The target was a DUF4440 domain-containing protein from Bacteroidota, with the sequence: MITKNDILTLENQLYEAMKSSNLQILDKLLHNDLLFIVPSGETITKEMDLETYRNGNLKIVELIPTVEQLNIIDDLAVITLKMKLKGNYNSQPFEAQYRYIRFWKNFSDGIKVVGGSGISI

The starting nanobody, numbered sequentially like the target, was: EVQLLESGGGEVQPGGSLRLSCAASGFTVSNYFMSWYRQAPGKQREWVSTILPGGSTNYAESVKGRFTISRDNAKNTLYLQMSSLRAEDTAVYYCATLFPFSSLGLAGQPLYWGQGTLVTVKP

Predicted starting complex, target first:
Amino acid sequence: MITKNDILTLENQLYEAMKSSNLQILDKLLHNDLLFIVPSGETITKEMDLETYRNGNLKIVELIPTVEQLNIIDDLAVITLKMKLKGNYNSQPFEAQYRYIRFWKNFSDGIKVVGGSGISI
Amino acid sequence: EVQLLESGGGEVQPGGSLRLSCAASGFTVSNYFMSWYRQAPGKQREWVSTILPGGSTNYAESVKGRFTISRDNAKNTLYLQMSSLRAEDTAVYYCATLFPFSSLGLAGQPLYWGQGTLVTVKP
């Protein structure tokens, strides 16, 4: 059975992997068939997710997450959070705040992100 | 200075084809997530297609199988080949570079936009 503490631990692993562009950890935590809708209306896939970090063009300087709600529904976890980000992409500085919903599901080989959506705030 | 200049729009009959181009300067298109968006009169701008630096592509369901995104790195140009055009494809089409997006916390936002090119599919 998955717990709220399991999910909070995985969320922190996700944030650290984002900051370090750790493709091995990201690959492990993302389900191959995940779907995510971004504020621009695009549906992104795991390959698009990994490509964001693979090229080395993204540098995250600041990542501040704030968990809002977390519900465990059998083998599924539903989490909402806010995130403040600062960094550089292709030498373009950015700052942004986002609000997300993310879904984690327990599988025989680990708990993985299976989908979500985000909005700019 | 970053610039994106779309071309290739025009009037076409239902079932027809058009190829849109987006000439880029001030950056290398193969280093960016490059996308096409469209905006029909009175509607919000919607995502159409994206090509990744590695060459992978993705499409909105409404255009899948009819539209093909591509690029020519030597010309630093993005393309959208449109076929089997329908009245609902009538819109101003924009190319954009995307700020990175990720299901992990990044939510892609267009960083730079072109001025757009009008596609009209006549009844």
């Amino acid at each position: 059975m998955i717990t709220k503490n399991d999910i909070l631990t995985l969320e922190n692993q996700l944030y650290e992997a984002m900051k370090s562009s750790n493709l091995q950890i990201l690959d492990k935590l993302l389900h191959n068939d995940l779907l995510f809708i971004v504020p621009s209306g695009e549906t992104i896939t795991k390959e698009m997710d990994l490509e964001t970090y693979r090229n080395g063009n993204l540098k995250i300087v600041e990542l501040i997450p704030t968990v809002e709600q977390l519900n465990i529904i059998d083998d599924l976890a539903v989490i909402t959070l806010k995130m403040k980000l600062k960094g550089n992409y292709n030498s373009q500085p950015f700052e942004a705040q986002y609000r997300y919903i993310r879904f984690w599901k327990n599988f025989s080989d680990g708990i993985k992100v299976v989908g979500g959506s985000g909005i700019s705030i | 200075e970053v610039q994106l200049l779309e071309s290739g729009g025009g009037e076409v009959q239902p079932g027809g084809s058009l190829r849109l181009s987006c000439a880029a300067s001030g950056f290398t298109v193969s280093n960016y997530f490059m996308s096409w968006y469209r905006q029909a009169p009175g509607k919000q701008r919607e995502w159409v297609s994206t090509i990744l630096p590695g060459g992978s592509t993705n499409y909105a369901e409404s255009v899948k199988g009819r539209f093909t995104i591509s690029r020519d790195n030597a010309k630093n140009t993005l393309y959208l080949q449109m076929s089997s055009l329908r009245a609902e494809d009538t819109a101003v089409y924009y190319c954009a570079t995307l700020f990175p997006f990720s299901s992990l916390g990044l939510a892609g936002q267009p960083l730079y936009w072109g001025q757009g090119t009008l596609v009209t599919v006549k009844p």

All structures, and all effects of substitutions on binding, were computed rather than measured.

The model suggested that Leu106→Tyr, in the binder's CDR3, left affinity about where it was. Neither design could be placed reliably on the target, and the starting sequence remained the baseline.

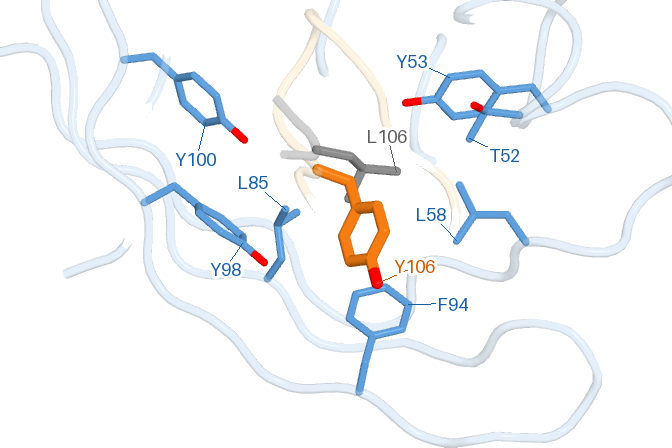
Leu106→Tyr is shown with the old side chain gray, the new one orange, and target residues including Leu58, Phe94 and Tyr98 blue. Dashes in these pictures mark polar contacts in a single prediction; the text counts only contacts that most of the models share.

When Phe101→Val was put into CDR3, predicted affinity fell. With no dependable pose to explain the decline, the mutant was set aside.

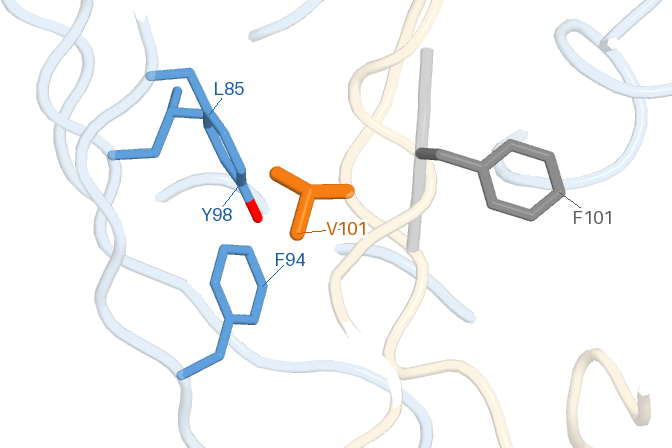
Phe101→Val is shown near target Leu85, Phe94 and Tyr98, with the old binder laid onto the new pose.

The CDR2 substitution Pro53→Lys reduced computed affinity. The binding geometry was again too uncertain to interpret, and proline was kept.

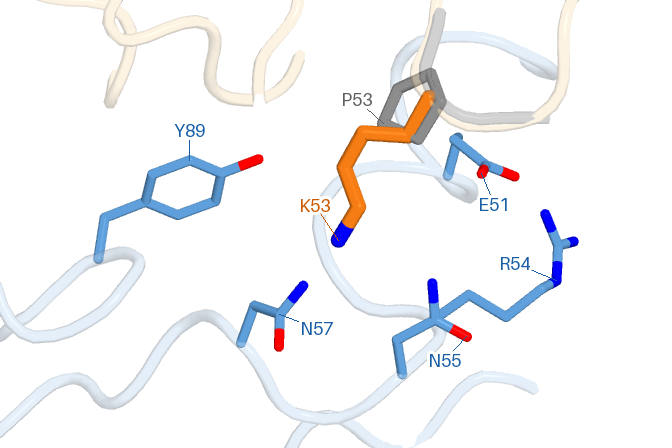
Pro53→Lys is shown with target Glu51, Arg54 and Asn55.

Were the binder to take on both Leu98→Ile and Ala107→Leu in CDR3, the model indicated, binding would improve greatly. A credible pose now emerged, in which Leu107 lay against target Phe36, Pro39, Tyr98, Gly118 and Ile119, while Ile98 only grazed target Tyr89. The larger aliphatic side chain at 107 plausibly anchored the loop on this mostly nonpolar patch, although the mutant did not separate the substitutions. Both entered the new baseline.

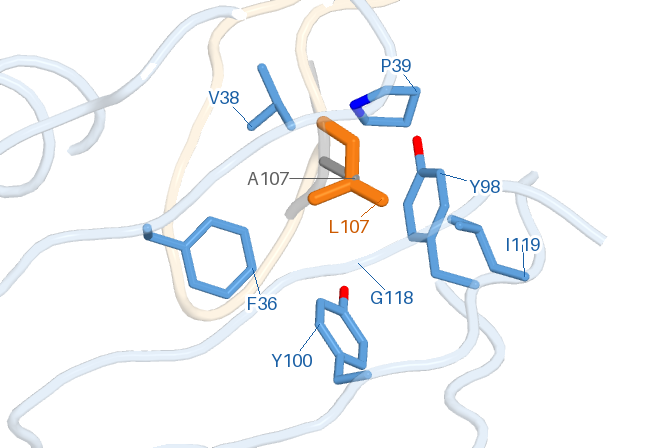
Ala107→Leu is shown with target Phe36, Pro39, Tyr98 and Ile119.

The model suggested that Gly105→Asp, in CDR3, left affinity far lower than before. Aspartate kept glycine's backbone hydrogen bond to target Tyr100 and added packing and a hydrogen bond with target Tyr53. Elsewhere, CDR2 gained contacts, but binder Asn31, Trp47 and Asn58 lost interactions. Accommodating a charged side chain may have shifted the whole binder, and glycine was retained.

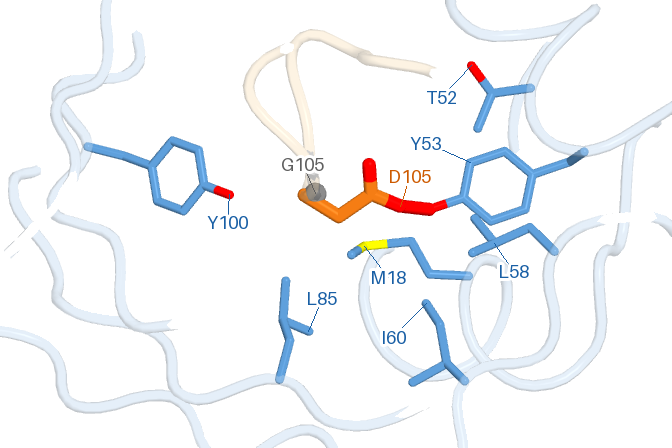
Gly105→Asp is shown with target Tyr53, Leu58 and Tyr100.

When Phe101→Pro was introduced, predicted affinity fell. Phenylalanine had rested against target Glu42, Ile44 and Met48, with its backbone hydrogen-bonded to Thr52. Proline instead touched target Thr52 and Tyr89 and lacked that bond. Losing both the aromatic ring and the backbone amide hydrogen probably contributed, and the baseline stood.

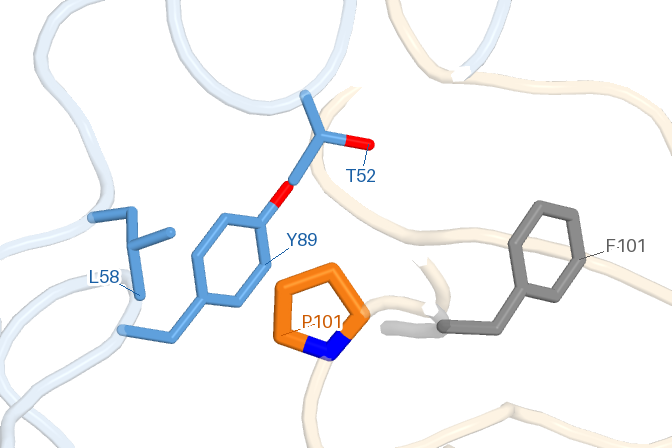
Phe101→Pro is shown near target Thr52, Leu58 and Tyr89, with the old binder laid onto the new pose.

The CDR3 substitution Leu111→Thr sharply reduced modelled affinity and was rejected. Leucine had only brushed target Tyr89 and Gln92, yet the mutant had no reliable pose. Such marginal contacts did not explain the loss; leucine may have supported the loop's own conformation.

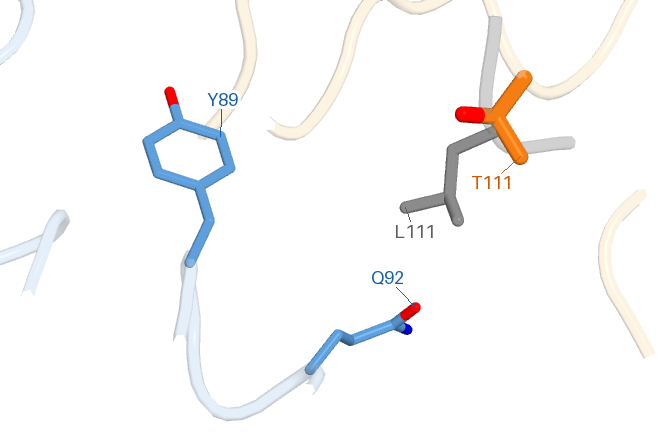
Leu111→Thr is shown with target Tyr89 and Gln92.

Were the binder to adopt Pro100→Ile in CDR3, the expected result would be a large loss of binding. Proline had sat against target Thr52 and Tyr89, whereas the isoleucine mutant could not be positioned with confidence. Since both residues are nonpolar, proline's compact shape or backbone restraint probably mattered. It stayed in the baseline.

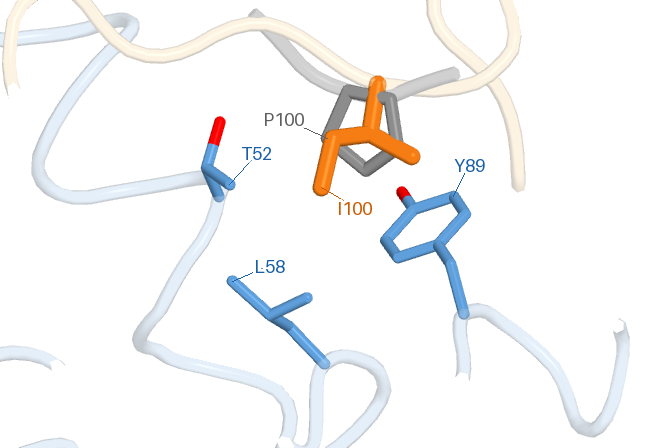
Pro100→Ile is shown with target Thr52, Leu58 and Tyr89.

The model suggested that Phe101→Trp left affinity lower than before. Tryptophan preserved phenylalanine's contacts, reached target Val38 and hydrogen-bonded to target Glu42, but binder Leu104 lost its packing against target Arg102. The bulkier ring may have displaced the neighbouring stretch of loop, and it was not carried forward.

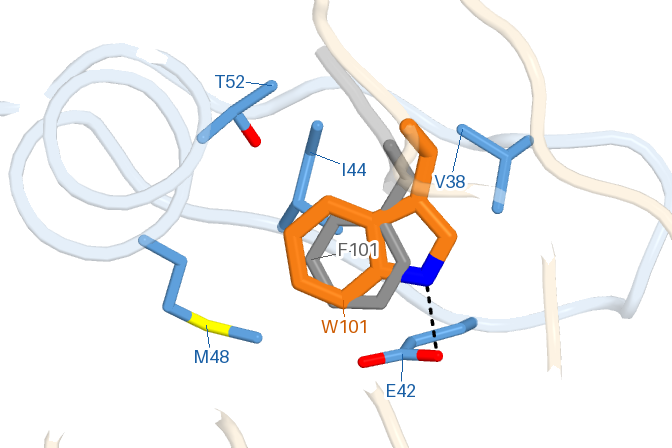
Phe101→Trp is shown with target Val38, Glu42, Ile44 and Met48.

When Ser56→Asp was put into CDR2, computed affinity fell steeply. The serine had hydrogen-bonded to target Glu51, and no convincing pose was found after its replacement. Repulsion between the new carboxylate and that glutamate was a likely cause. The baseline kept serine.

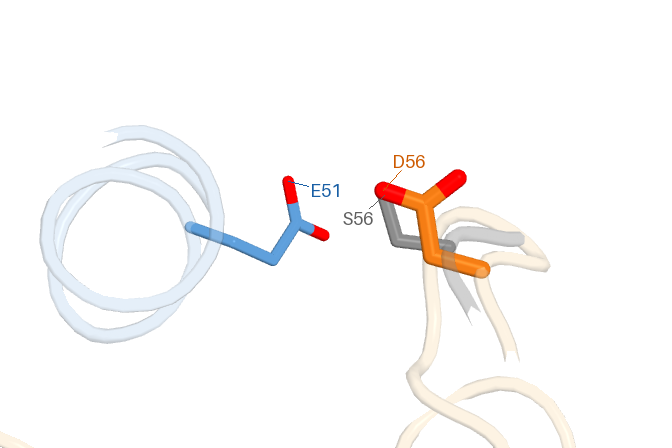
Ser56→Asp is shown with target Glu51.

The paired substitutions Leu52→Val in CDR2 and Ser102→Arg in CDR3 greatly reduced predicted affinity. Leu52 had contacted target Met48 and Glu51, while Ser102 had hydrogen-bonded to target Asp49 and leaned on Tyr53. The mutant's placement was uncertain. Valine may have been too short or arginine too bulky, but neither could be blamed individually, and both were dropped.

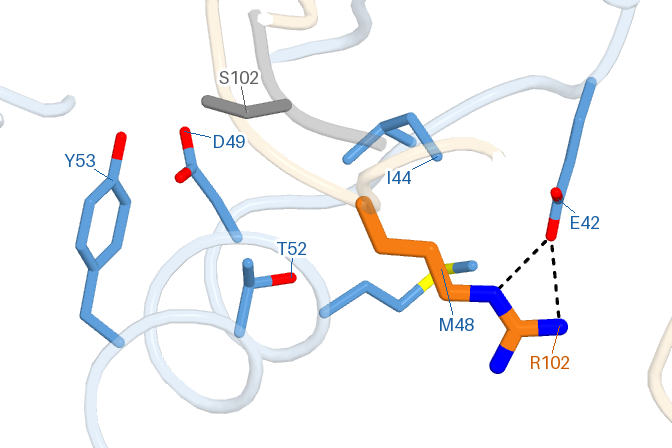
Ser102→Arg is shown with target Asp49, Thr52 and Tyr53.

Were the binder to take on Phe101→Leu, the modelled result would be a severe loss of binding. Leucine retained the packing with target Glu42 and Ile44 and the backbone bond to Thr52, but exchanged Met48 for Val38. Binder Ser103 also lost its backbone bond to target Arg102, and binder Asn58 its packing against target Glu42. Given the results for valine, proline and tryptophan, the site seemed to favor phenylalanine's particular shape over hydrophobicity alone, and the baseline was unchanged.

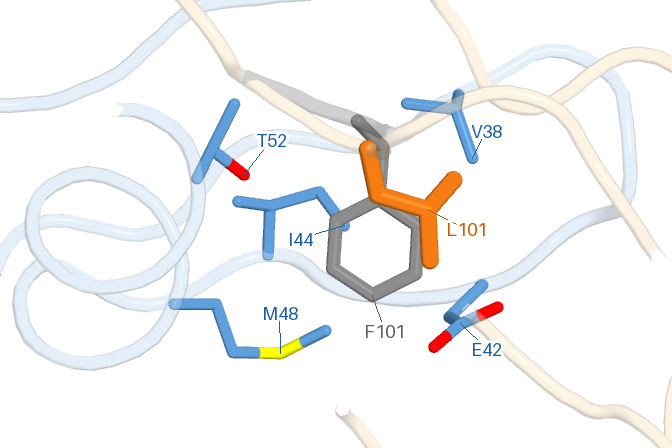
Phe101→Leu is shown with target Val38, Glu42, Ile44 and Met48.

The model suggested that Leu107→Trp left affinity much lower. Tryptophan still met target Pro39 and Tyr98 and added Val38, but gave up Phe36, Gly118 and Ile119. Binder Asn31, Trp47 and Asn58 lost interactions too. The indole was probably too large to settle where leucine had, and leucine remained.

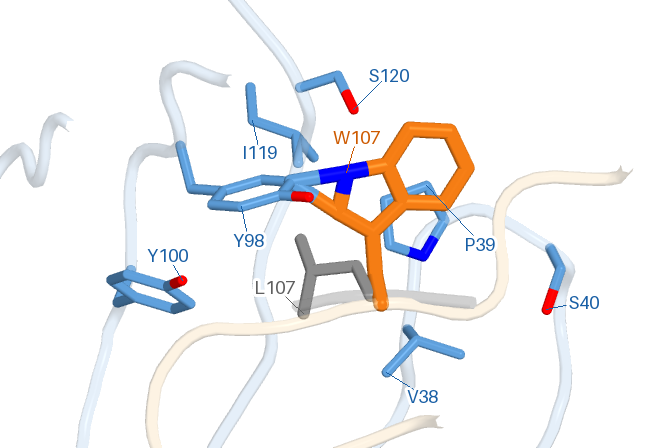
Leu107→Trp is shown with target Val38, Pro39, Tyr98 and Ile119.

When Leu104→Ile and Leu107→Ala were put into CDR3 together, predicted affinity dropped sharply. Ile104 kept leucine's contacts with target Leu14 and Met18 but not those with Leu30 and Arg102. Ala107 gained a backbone bond to target Tyr98 but no longer reached Phe36, Gly118 or Ile119, and contacts shifted elsewhere as well. The result was consistent with an anchoring role for Leu107, without isolating it. Neither substitution was kept.

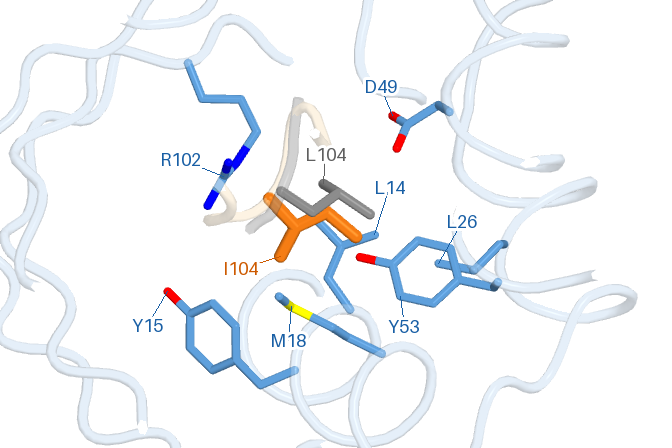
Leu104→Ile is shown with target Leu14, Met18 and Arg102.

The Leu104→Ala substitution enhanced computed affinity and joined the baseline. Alanine also relinquished target Leu30 and Arg102 while keeping Leu14 and Met18, but its backbone formed a hydrogen bond to target Tyr100. The smaller side chain may have let the loop sit more snugly, trading packing for main-chain bonding.

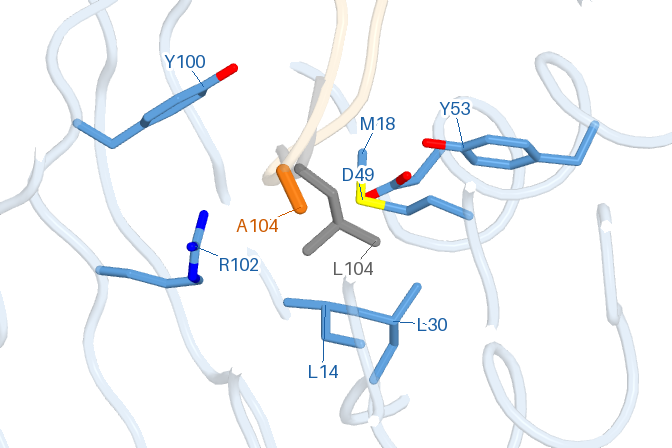
Leu104→Ala is shown with target Leu14, Met18 and Tyr100.

Were the binder to adopt Gln109→Glu in CDR3, the predicted result would be an improvement in binding. Glutamine had hydrogen-bonded to target Tyr98; glutamate maintained that bond, packed against the same residue and also bonded to target Ser120. A carboxylate is a strong acceptor, which probably suited these hydroxyl-bearing partners. This mutant became the baseline.

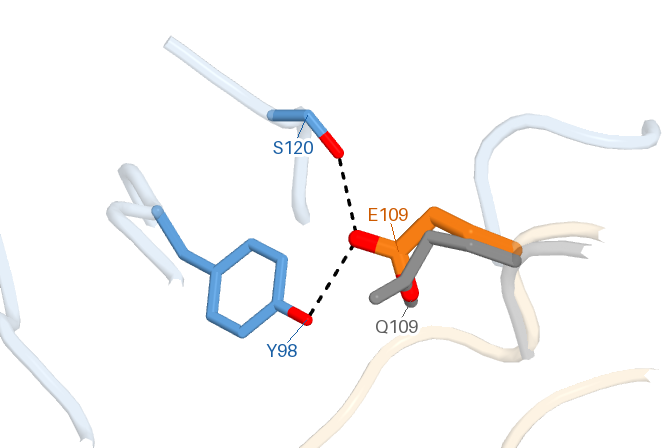
Gln109→Glu is shown with target Tyr98 and Ser120.

The model suggested that Ser102→Thr combined with Glu109→Phe left affinity far lower than before. Thr102 preserved serine's contacts with target Asp49 and Tyr53, adding a bond to Asp49 and packing with Thr52. Phe109, however, scarcely met target Tyr98 and lost glutamate's hydrogen bonds, and binder Asn31, Phe33 and Asn58 lost bonds as well. The contacts pointed toward position 109, although neither substitution was tested alone. Both were discarded.

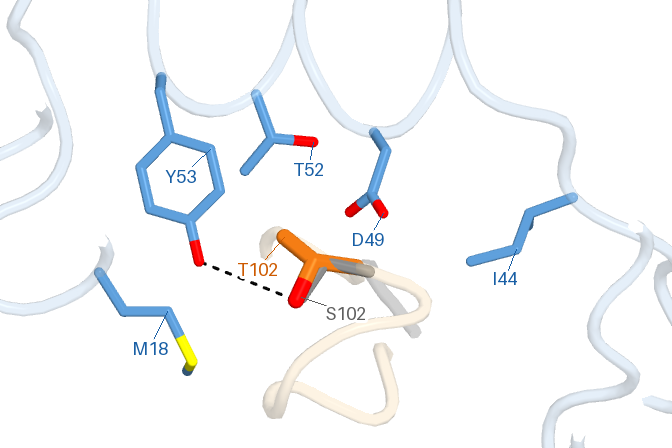
Ser102→Thr is shown with target Asp49, Thr52 and Tyr53.

The best design overall, predicted to bind far better than the start, carried Leu98→Ile, Leu104→Ala, Ala107→Leu and Gln109→Glu: EVQLLESGGGEVQPGGSLRLSCAASGFTVSNYFMSWYRQAPGKQREWVSTILPGGSTNYAESVKGRFTISRDNAKNTLYLQMSSLRAEDTAVYYCATIFPFSSAGLLGEPLYWGQGTLVTVKP

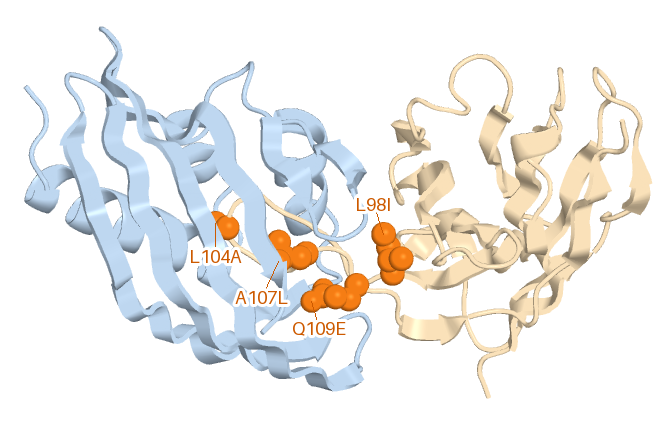
The final complex is shown with the target pale blue, the binder pale orange, and side chains that differ from the start as orange spheres.

The predictions favored an interface carried chiefly by CDR3, with closely fitted nonpolar side chains: phenylalanine at 101 against target Ile44 and Met48, and leucine at 107 on the target patch around Phe36 and Ile119. Between them, they favored a small alanine at 104 and glycine at 105, whose backbones bonded to target Tyr100. They also favored glutamate at 109 facing target Tyr98 and Ser120, and the retention of binder Pro100 and Leu111. In the confidently modelled final complex, binder Ser102 and Ser103 supplied hydrogen bonds around target Asp49 and Tyr53, CDR1 engaged target Tyr89 and Asn90, and binder Trp47, Thr50 and Asn58 bonded to target Glu42.

The changes to avoid, according to the predictions, were aspartate at binder position 56 or 105, tryptophan at 101 or 107, and smaller nonpolar replacements for Phe101. Added local contacts were a poor guide when they came at the expense of interactions elsewhere in the interface.